Design review: an antibody Fv against a Coprothermobacter chemotaxis protein

The target is a chemotaxis protein from Coprothermobacter, or possibly one domain of it.

Target sequence: MRYITYDLGERVYASELLSVKEIVLKEELRSIPGAQPWLLGVMALRGQLLPVIDLGFRLQGRPSQGDKVLVLDSERPVGFLVDDVRNIEDVGELKPLPLELPDNVKRFLVGSFFHGGDIVLVLDLKKVLTEQELSEVTAP

The site consists mainly of strands and loops, spanning target Glu22 to Glu28, Gln65 to Lys68 and Asp83 to Ile88. It combines hydrophobic side chains, notably Ile23, Val24, Leu25 and Ile88, with many acidic ones. Target Leu17, in a helix, lies within reach too, as do Leu45 and Arg46.

Starting Fv: VH: EVQLLESGGGLVQPGGSLRLSCAASGFNFSSKRMNWVRQAPGKGLEWVSSISTNGRRKYYADSLKGRFTISRDNSKNTLYLQMNSLRAEDTAVYYCARQKQYDFDIWGQGTLVTVSS VL: QSVLTQPPSASGTPGQRVTISCTGTSSDIGFGILFSWYQQLPGTAPKLLIYGNNIRPSGVPNRFSGSKSGTSASLAISGLRSEDFADYYCGTADLINSVIVFGGGTRLEIK

Here is the predicted structure of the unmutated complex.
């Protein structure tokens, strides 16, 4: 299985490459009044509007510090702001999650693997928003 | 009017140093990734370096081997390239370019760097 | 740029259509490739001509068109004019590997 790897804070995460439509840069966002803190706003992308989620804030309550956005491959695309993107890794079977992870992070994770002496946590981007949240951020 | 204006080019001896500047105007500089691209006389375009919007991520072409440092001052709307240990192969016109996603949509007019004895 | 291959030259006569190719491979190009094209008139800076594979910026004539097939891109210029004499570069930003890639350039001559 191929994974895209990226940084959030001091940790390295990964998500399935096929769940990501593309990587884009965060440009000027238009804020949405009354939106949740993890919804940074909306940006224009090739004539379409893309909602941008602060993935660091969503996972740990701490803002992401980069300008790279993972665009979810779905009928209702959303972007996830991360600190940086590293590379693509081809990984066999995932290992279980470490026991010492906070519950608020674990709920989005599906497994782990080692790369270069570091543990990489595998995050399912489709789990980051509930169906209701996804409908609300992608509504016209 | 959106503009990028490079400066700091000139004639320098091998092993010398130069600092290039690029003054930006007419757009939100801090919201855009910025780049240096060079073109040796009679040759094609060669990407040199990129810097993220807040300056915390810097990327370089492998051929530079740590001799160049990109930086930005968002309070002055200015992009920089510090070039050290210059070699004859660094002789080129150096362009400042604004990145919009996958594209360089605004280019400066370039500044010529000549590395010669 | 060694990872995107362009023919070094192309030619046509006024009023003709010409196509310039830009060829890469999946091993040389990152995921989610979107191509751009740049026109460089003699003695000038490059100018963005096509982005997003096939989109023209404001002010670019519609006789310039772009397309993509797999890891390859094409620039087509119809109704050639003497002012189209320039170097043409394809390019892409690989945001995964954090590199920018240009083709070697194509000199278009009008005969």
């Amino acid at each position: 299985m191929r994974y895209i790897t990226y940084d959030l804070g001091e940790r390295v995460y990964a998500s399935e490459l096929l769940s990501v439509k593309e990587i884009v840069l965060k440009e000027e966002l238009r804020s949405i009044p009354g939106a949740q803190p993890w919804l940074l706003g909306v940006m224009a992308l090739r004539g379409q509007l893309l909602p941008v989620i602060d993935l660091g804030f969503r996972l740990q309550g701490r803002p992401s510090q980069g300008d790279k956005v993972l665009v979810l491959d779905s009928e209702r695309p959303v972007g996830f702001l991360v600190d940086d993107v590293r590379n693509i890794e081809d990984v066999g079977e995932l290992k279980p999650l470490p026991l010492e992870l906070p519950d608020n992070v674990k709920r989005f994770l599906v497994g782990s693997f080692f790369h270069g002496g570091d543990i990489v946590l595998v995050l399912d981007l489709k789990k980051v928003l509930t169906e209701q949240e996804l409908s609300e951020v992608t509504a016209p | 009017e959106v503009q990028l204006l490079e400066s700091g080019g000139g004639l320098v001896q091998p092993g010398g140093s130069l600092r290039l500047s690029c003054a930006a105007s007419g757009f939100n500089f801090s919201s855009k990734r910025m780049n240096w691209v060079r073109q040796a006389p009679g040759k094609g375009l060669e990407w040199v370096s990129s810097i993220s919007t807040n300056g915390r991520r810097k990327y370089y072409a492998d051929s530079l081997k740590g001799r160049f440092t990109i930086s930005r001052d968002n309070s002055k709307n200015t992009l920089y390239l510090q070039m050290n240990s210059l070699r004859a192969e660094d002789t080129a016109v150096y362009y400042c370019a604004r990145q919009k996603q996958y594209d360089f949509d605004i280019w400066g007019q370039g500044t010529l760097v000549t590395v010669s004895s | 740029q060694s990872v995107l291959t362009q023919p070094p030259s192309a030619s046509g006569t006024p009023g003709q259509r010409v196509t310039i190719s830009c060829t890469g491979t999946s091993s040389d190009i990152g995921f989610g490739i979107l191509f751009s094209w740049y026109q460089q008139l003699p003695g000038t800076a490059p100018k963005l001509l096509i982005y997003g594979n096939n989109i023209r910026p404001s002010g670019v004539p519609n006789r310039f068109s772009g397309s993509k097939s797999g890891t390859s891109a094409s620039l087509a210029i119809s109704g050639l004019r003497s002012e189209d004499f320039a170097d043409y570069y394809c390019g892409t930003a690989d945001l995964i590997n954090s590199v920018i890639v240009f083709g070697g350039g194509t000199r278009l001559e009008i005969k």

Binder residues are labelled VH or VL and numbered sequentially along each chain, without an antibody numbering scheme. Every structure here is computed, and outcomes reflect predicted interface scores rather than measured affinities. Each step modifies the working design, meaning the best so far, and is compared with it.

1. With asparagine in place of VH Arg33 and glycine in place of VH Thr53, the variant ranks far lower than the starting design. Arg33 lies against target Leu25 and forms a salt bridge with Asp67, despite the nearby positive charge of Lys68, while Thr53 has a backbone hydrogen bond to Asp67. The variant cannot be placed reliably on the target. Losing the charge pair and loosening the loop with glycine are both plausible causes, and neither substitution is kept.

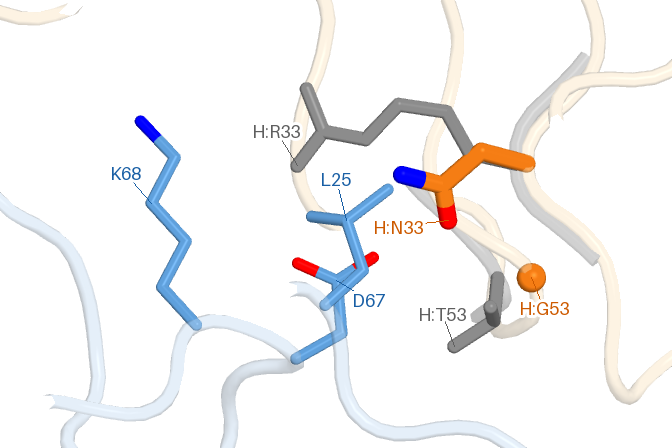
Asparagine at VH 33 and glycine at VH 53 are laid onto the earlier pose near target Leu25, Asp67 and Lys68, with old side chains gray, new ones orange and target residues blue. The close-ups each come from a single predicted structure, whose polar contacts are dashed; the text follows the consensus of the predictions, so the two can differ.

2. Leucine in place of VH Arg33, with tryptophan in place of VH Gln101, comes out far behind in the prediction. In the working design, Gln101 rests on target Val24, Leu25 and Glu27 and hydrogen bonds to the Leu25 backbone. No dependable binding geometry emerges for the variant, which is dropped. Leucine cannot reproduce the arginine's salt bridge, and tryptophan may be too bulky for the glutamine's place, so either could be responsible.

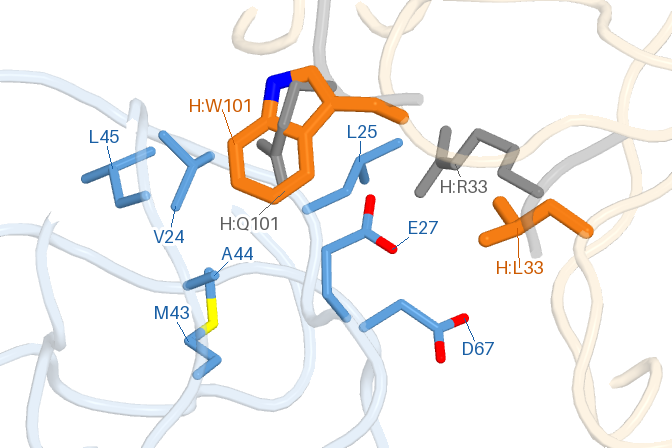
Tryptophan at VH 101 and leucine at VH 33 are shown with target Val24, Leu25, Glu27, Leu45 and Asp67.

3. Putting leucine in place of VH Tyr102 and valine in place of VL Phe31 gives a design that is greatly inferior by the score. Tyr102 hydrogen bonds to target Glu22 and the Ile23 backbone, and Phe31 covers target Leu17 and Val20. The new contacts are too uncertain to read, but a leucine side chain offers no hydrogen bonds and valine has less reach than phenylalanine. Both aromatic residues stay.

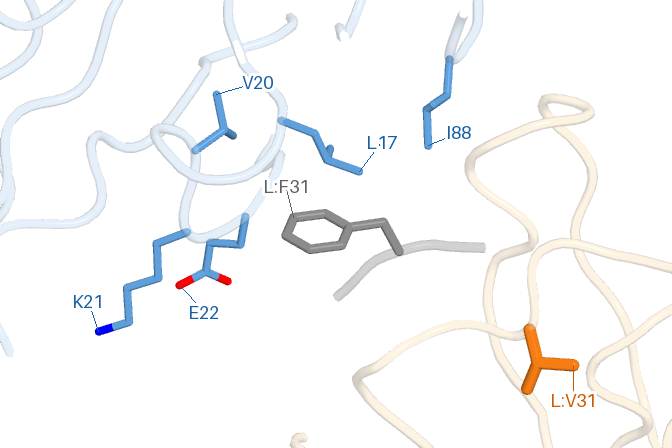
Valine in place of VL Phe31 is laid onto the earlier pose beside target Leu17, Val20 and Glu22.

4. Methionine in place of VH Gln101 and phenylalanine in place of VL Ile96 together rank lower. Methionine preserves the packing and the backbone hydrogen bond to target Glu27, but loses the glutamine's bond to the Leu25 backbone. Phenylalanine retains target Val85, Asn87 and Ile88 and adds Arg86, while giving up Ile4 and Ile23. VH Arg33 also no longer sits close to target Lys68. The lost hydrogen bond or the shifted packing may outweigh any relief of that repulsion, and the working design stands.

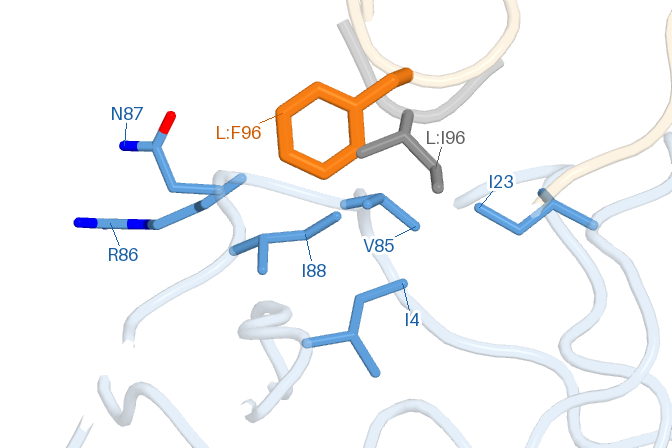
Phenylalanine in place of VL Ile96 is shown with target Ile4, Ile23 and Val85 through Ile88.

5. The prediction puts phenylalanine in place of VH Asn28, combined with asparagine in place of VH Tyr102, far behind. Asn28 hydrogen bonds to target Glu28, which a phenylalanine side chain cannot do. Asparagine at VH 102 is polar but probably too short to reach the tyrosine's partners. The variant has no trustworthy modelled placement and is discarded, with the cost of each substitution unresolved.

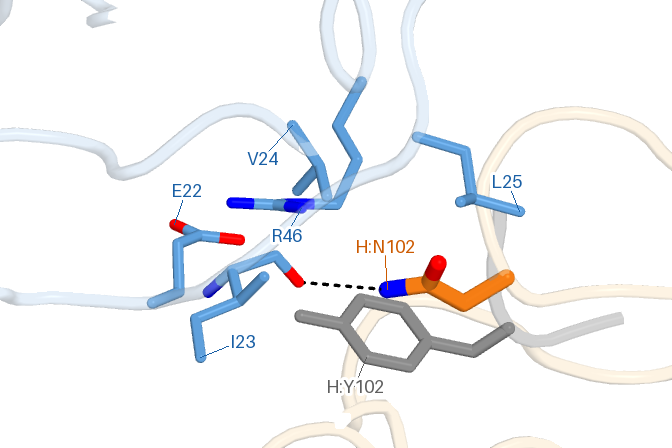
Asparagine in place of VH Tyr102 appears beside target Glu22, Ile23 and Arg46.

6. Asparagine in place of VH Lys32, on its own, ranks about level with the working design. The lysine's salt bridge to target Glu27 disappears, and asparagine makes no consistent contact to replace it. That charge pair appears to contribute little, perhaps because water competes well for both partners. The substitution is not adopted at this step.

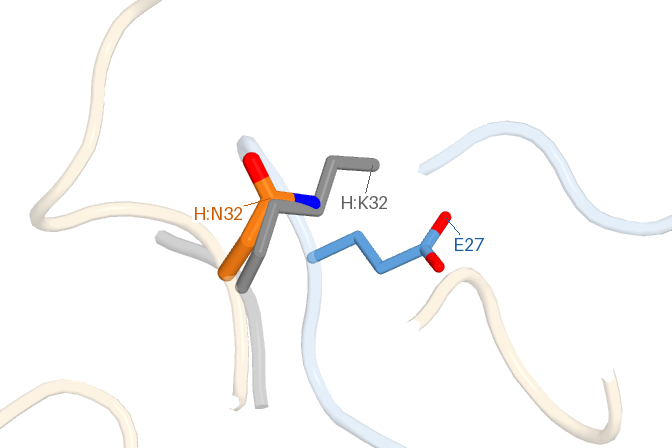
Asparagine in place of VH Lys32 is drawn with target Glu27.

7. Tyrosine in place of VH Lys32, with glutamate in place of VH Gln99, is far inferior by the score. Gln99 sits against target Leu25, so glutamate would bring a negative charge to a hydrophobic spot in an already acidic site, just as the lysine's positive charge is removed. This is only an inference, since the variant's position on the target is uncertain and the tyrosine's bulk could also matter. Neither is carried forward.

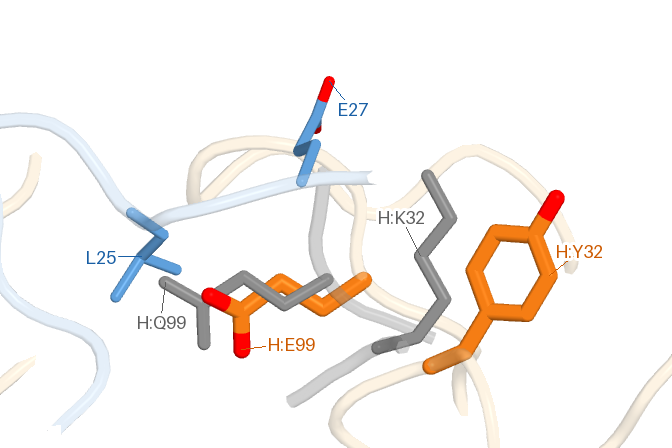
Glutamate at VH 99 and tyrosine at VH 32 are shown with target Leu25 and Glu27.

8. Tyrosine in place of VH Arg57 ranks far lower. Arginine lies along target Asp84 and forms a salt bridge with it, whereas the variant yields no convincing arrangement of the complex. In this background, the charge pair may help hold the Fv in position. The starting sequence remains the working design.

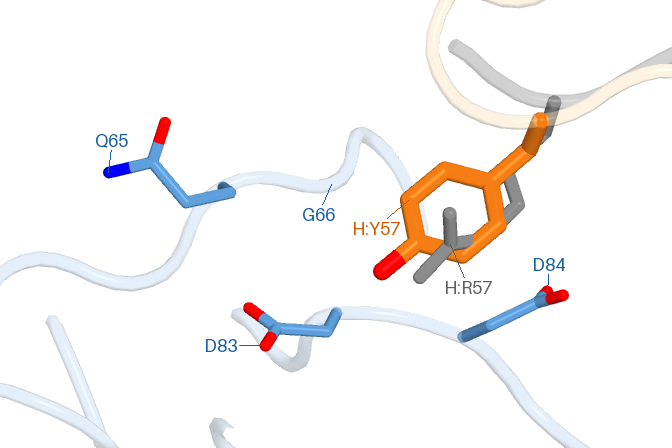
Tyrosine in place of VH Arg57 is shown with target Gln65, Gly66, Asp83 and Asp84.

9. Serine in place of VH Lys100 leaves the ranking essentially unchanged. Either residue only grazes target Glu27, which suggests that the long, charged side chain does little at the interface despite its place in CDR-H3. The working design is left as it is.

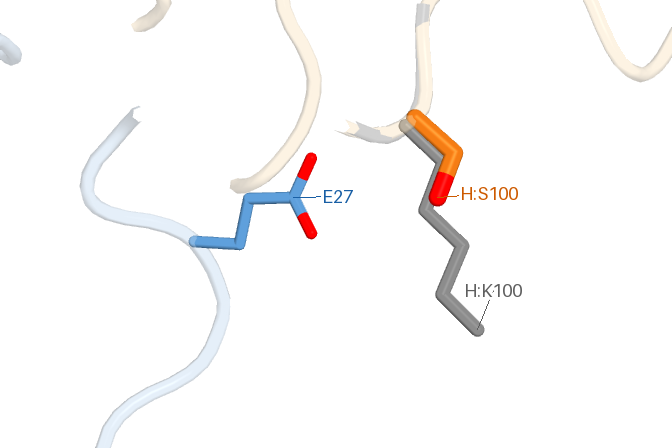
Serine in place of VH Lys100 appears with target Glu27.

10. Serine in place of VH Lys100, now joined by tyrosine in place of VL Leu34, comes out ahead in the prediction. Serine again makes only glancing contact with target Glu27. Leu34 packs against target Arg46, while the tyrosine just brushes Arg46 and Glu22. Because serine alone is neutral, the gain points to the tyrosine, by itself or in combination. Its hydroxyl may suit these charged neighbours, although such light contacts hardly explain the result. Both substitutions enter the working design.

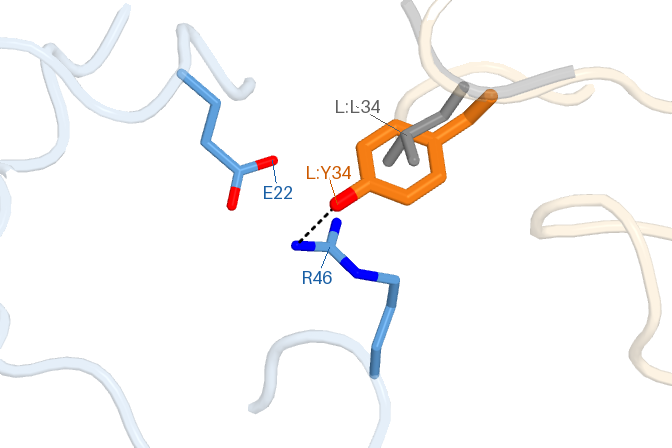
Tyrosine in place of VL Leu34 is drawn with target Glu22 and Arg46.

11. Tyrosine in place of VH Arg57, tried on this new working design, is superior by the score and is kept. Here the arginine contacts target Asp83 and Asp84, with a hydrogen bond to the Asp83 backbone and a salt bridge to Asp84. Tyrosine gives up those polar bonds but spreads across Gln65 and Gly66 as well as both aspartates. The same substitution ranks far lower in step 8, so its effect depends on the background. Possibly the step 10 pair steadies the complex enough for broad ring packing to be worth more than the charge.

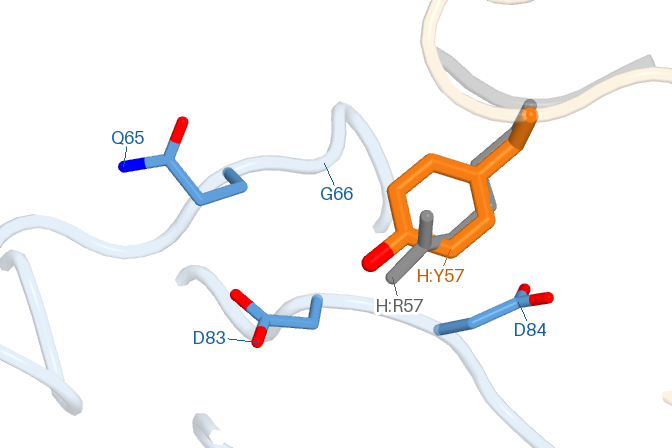
Tyrosine in place of VH Arg57 appears among target Gln65, Gly66, Asp83 and Asp84.

12. With tyrosine in place of VH Ser52 and lysine in place of VH Arg56, the design falls far behind in the prediction. The small serine scarcely meets target Asp67, while tyrosine presses against Gly66 and Asp67. Lysine loses the arginine's hydrogen bond and most of its contact with target Gln65. Elsewhere, VH Thr53 loses its backbone bond to Asp67 and VH Tyr59 its packing against Asp84, although VH Gln101 gains target Leu45. The added ring may crowd CDR-H2, or the arginine may be needed to anchor it. Neither substitution is kept.

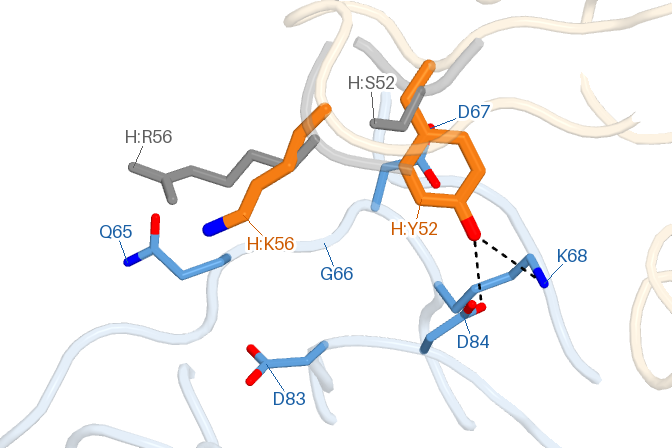
Tyrosine at VH 52 and lysine at VH 56 are shown with target Gln65 through Lys68, Asp83 and Asp84.

13. Asparagine in place of VH Lys32, paired with serine in place of VL Ala93, ranks higher, and both are carried forward. The salt bridge to target Glu27 gives way to a faint contact, and neither residue at VL 93 engages the target consistently. VH Gln101 gains packing against target Leu45, but that also happens in step 12, so the contacts offer no clear explanation. Asparagine alone is neutral in an earlier background, and neither substitution is isolated in this one. An indirect effect on loop shape is possible.

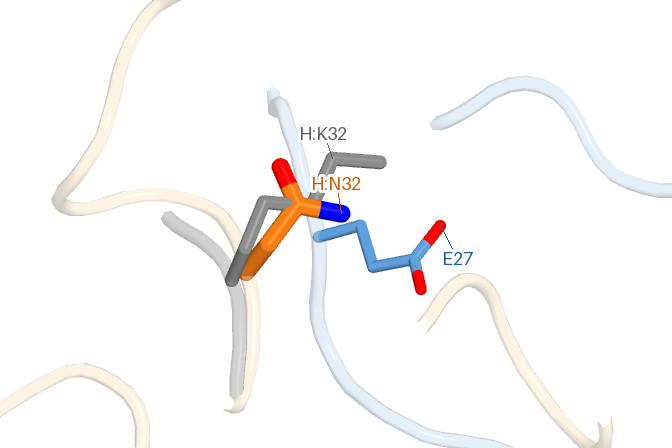
Asparagine in place of VH Lys32 is shown beside target Glu27.

14. Leucine in place of VH Tyr59 and histidine in place of VL Tyr34 make the design inferior by the score. In the working design, Tyr59 hydrogen bonds to target Asp84, and Tyr34 now does so to target Glu22. Neither replacement keeps a stable contact, probably because both lack tyrosine's reach and hydroxyl. VH Tyr57 gains a bond to the target Asp83 backbone and VL Phe31 gains target Ile4 and Leu17, while VH Thr53 loses its bond to Asp67 and VL Ile29 its packing against Leu17. Both tyrosines stay.

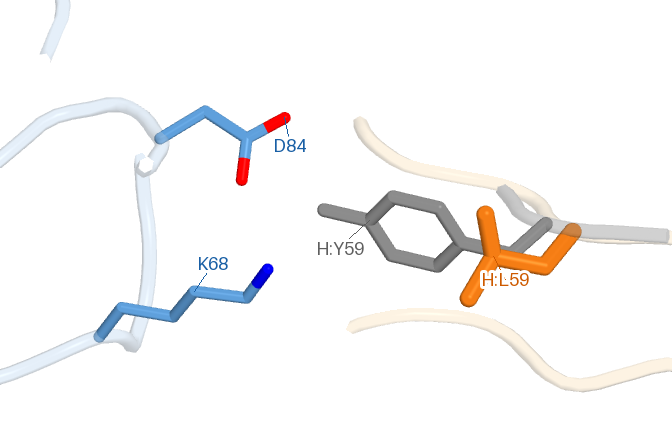
Leucine in place of VH Tyr59 is drawn with target Lys68 and Asp84.

15. Tyrosine in place of VH Asn32, with leucine in place of VL Ile29, ranks lower. Both add contact: tyrosine lies against target Glu27 and Glu28, and leucine reaches target Val20 as well as Leu17. However, VH Asn28 and VH Ser31 lose their hydrogen bonds to Glu28, and VH Gln101 loses target Leu45. The ring may displace polar interactions that suit the glutamate better, though the leucine's share is unknown. The pair is not adopted.

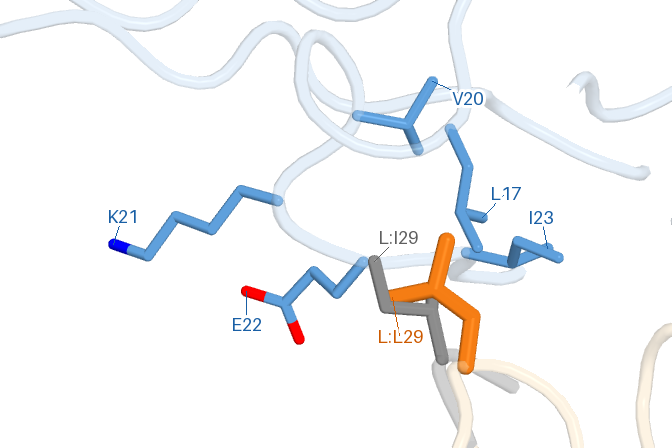
Leucine in place of VL Ile29 appears with target Leu17 and Val20 through Ile23.

The best design is the one from step 13, which ranks far higher than the start and has a confidently predicted interface. It carries asparagine at VH 32, tyrosine at VH 57, serine at VH 100, tyrosine at VL 34 and serine at VL 93.

Final Fv: VH: EVQLLESGGGLVQPGGSLRLSCAASGFNFSSNRMNWVRQAPGKGLEWVSSISTNGRYKYYADSLKGRFTISRDNSKNTLYLQMNSLRAEDTAVYYCARQSQYDFDIWGQGTLVTVSS VL: QSVLTQPPSASGTPGQRVTISCTGTSSDIGFGIYFSWYQQLPGTAPKLLIYGNNIRPSGVPNRFSGSKSGTSASLAISGLRSEDFADYYCGTSDLINSVIVFGGGTRLEIK

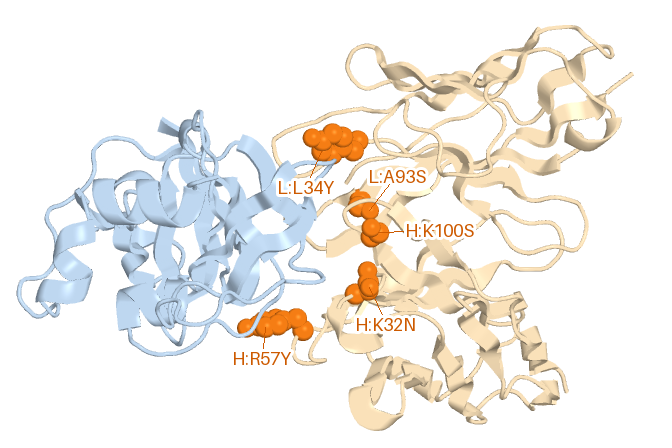
The whole final complex is shown with the target pale blue, the binder pale orange and the side chains that differ from the start as orange spheres.

The predictions favor a binder that covers target Ile23 to Leu25 closely while hydrogen bonding to that strand's backbone. VH Gln99, Gln101 and Tyr102 supply uncharged polar side chains there, and VL Leu95 and Ile96 supply aliphatic packing that extends to target Ile88. Around this core, they favor hydrogen bond donors: VH Arg33 for target Asp67, VH Arg56 for Gln65, VH Tyr59 for Asp84, VH Asn28 and Ser31 for Glu28, and VL Tyr34 for Glu22. Most of these assignments rest on modelled contacts and paired substitutions, so their individual weights are uncertain.

Positive charge is not favored everywhere, despite the acidic site. The lysines at VH 32 and 100 are dispensable, and tyrosine comes out ahead of arginine at VH 57 once VL Tyr34 and VH Ser100 are present, though far behind without them. The predictions disfavor combinations that shorten the hydrogen bonding tyrosines, remove VH Arg33, put an acid against target Leu25, or add aromatic bulk at VH 28, 32, 52 or 101 or at VL 96. Extra packing is a doubtful gain wherever it costs neighbouring residues their hydrogen bonds.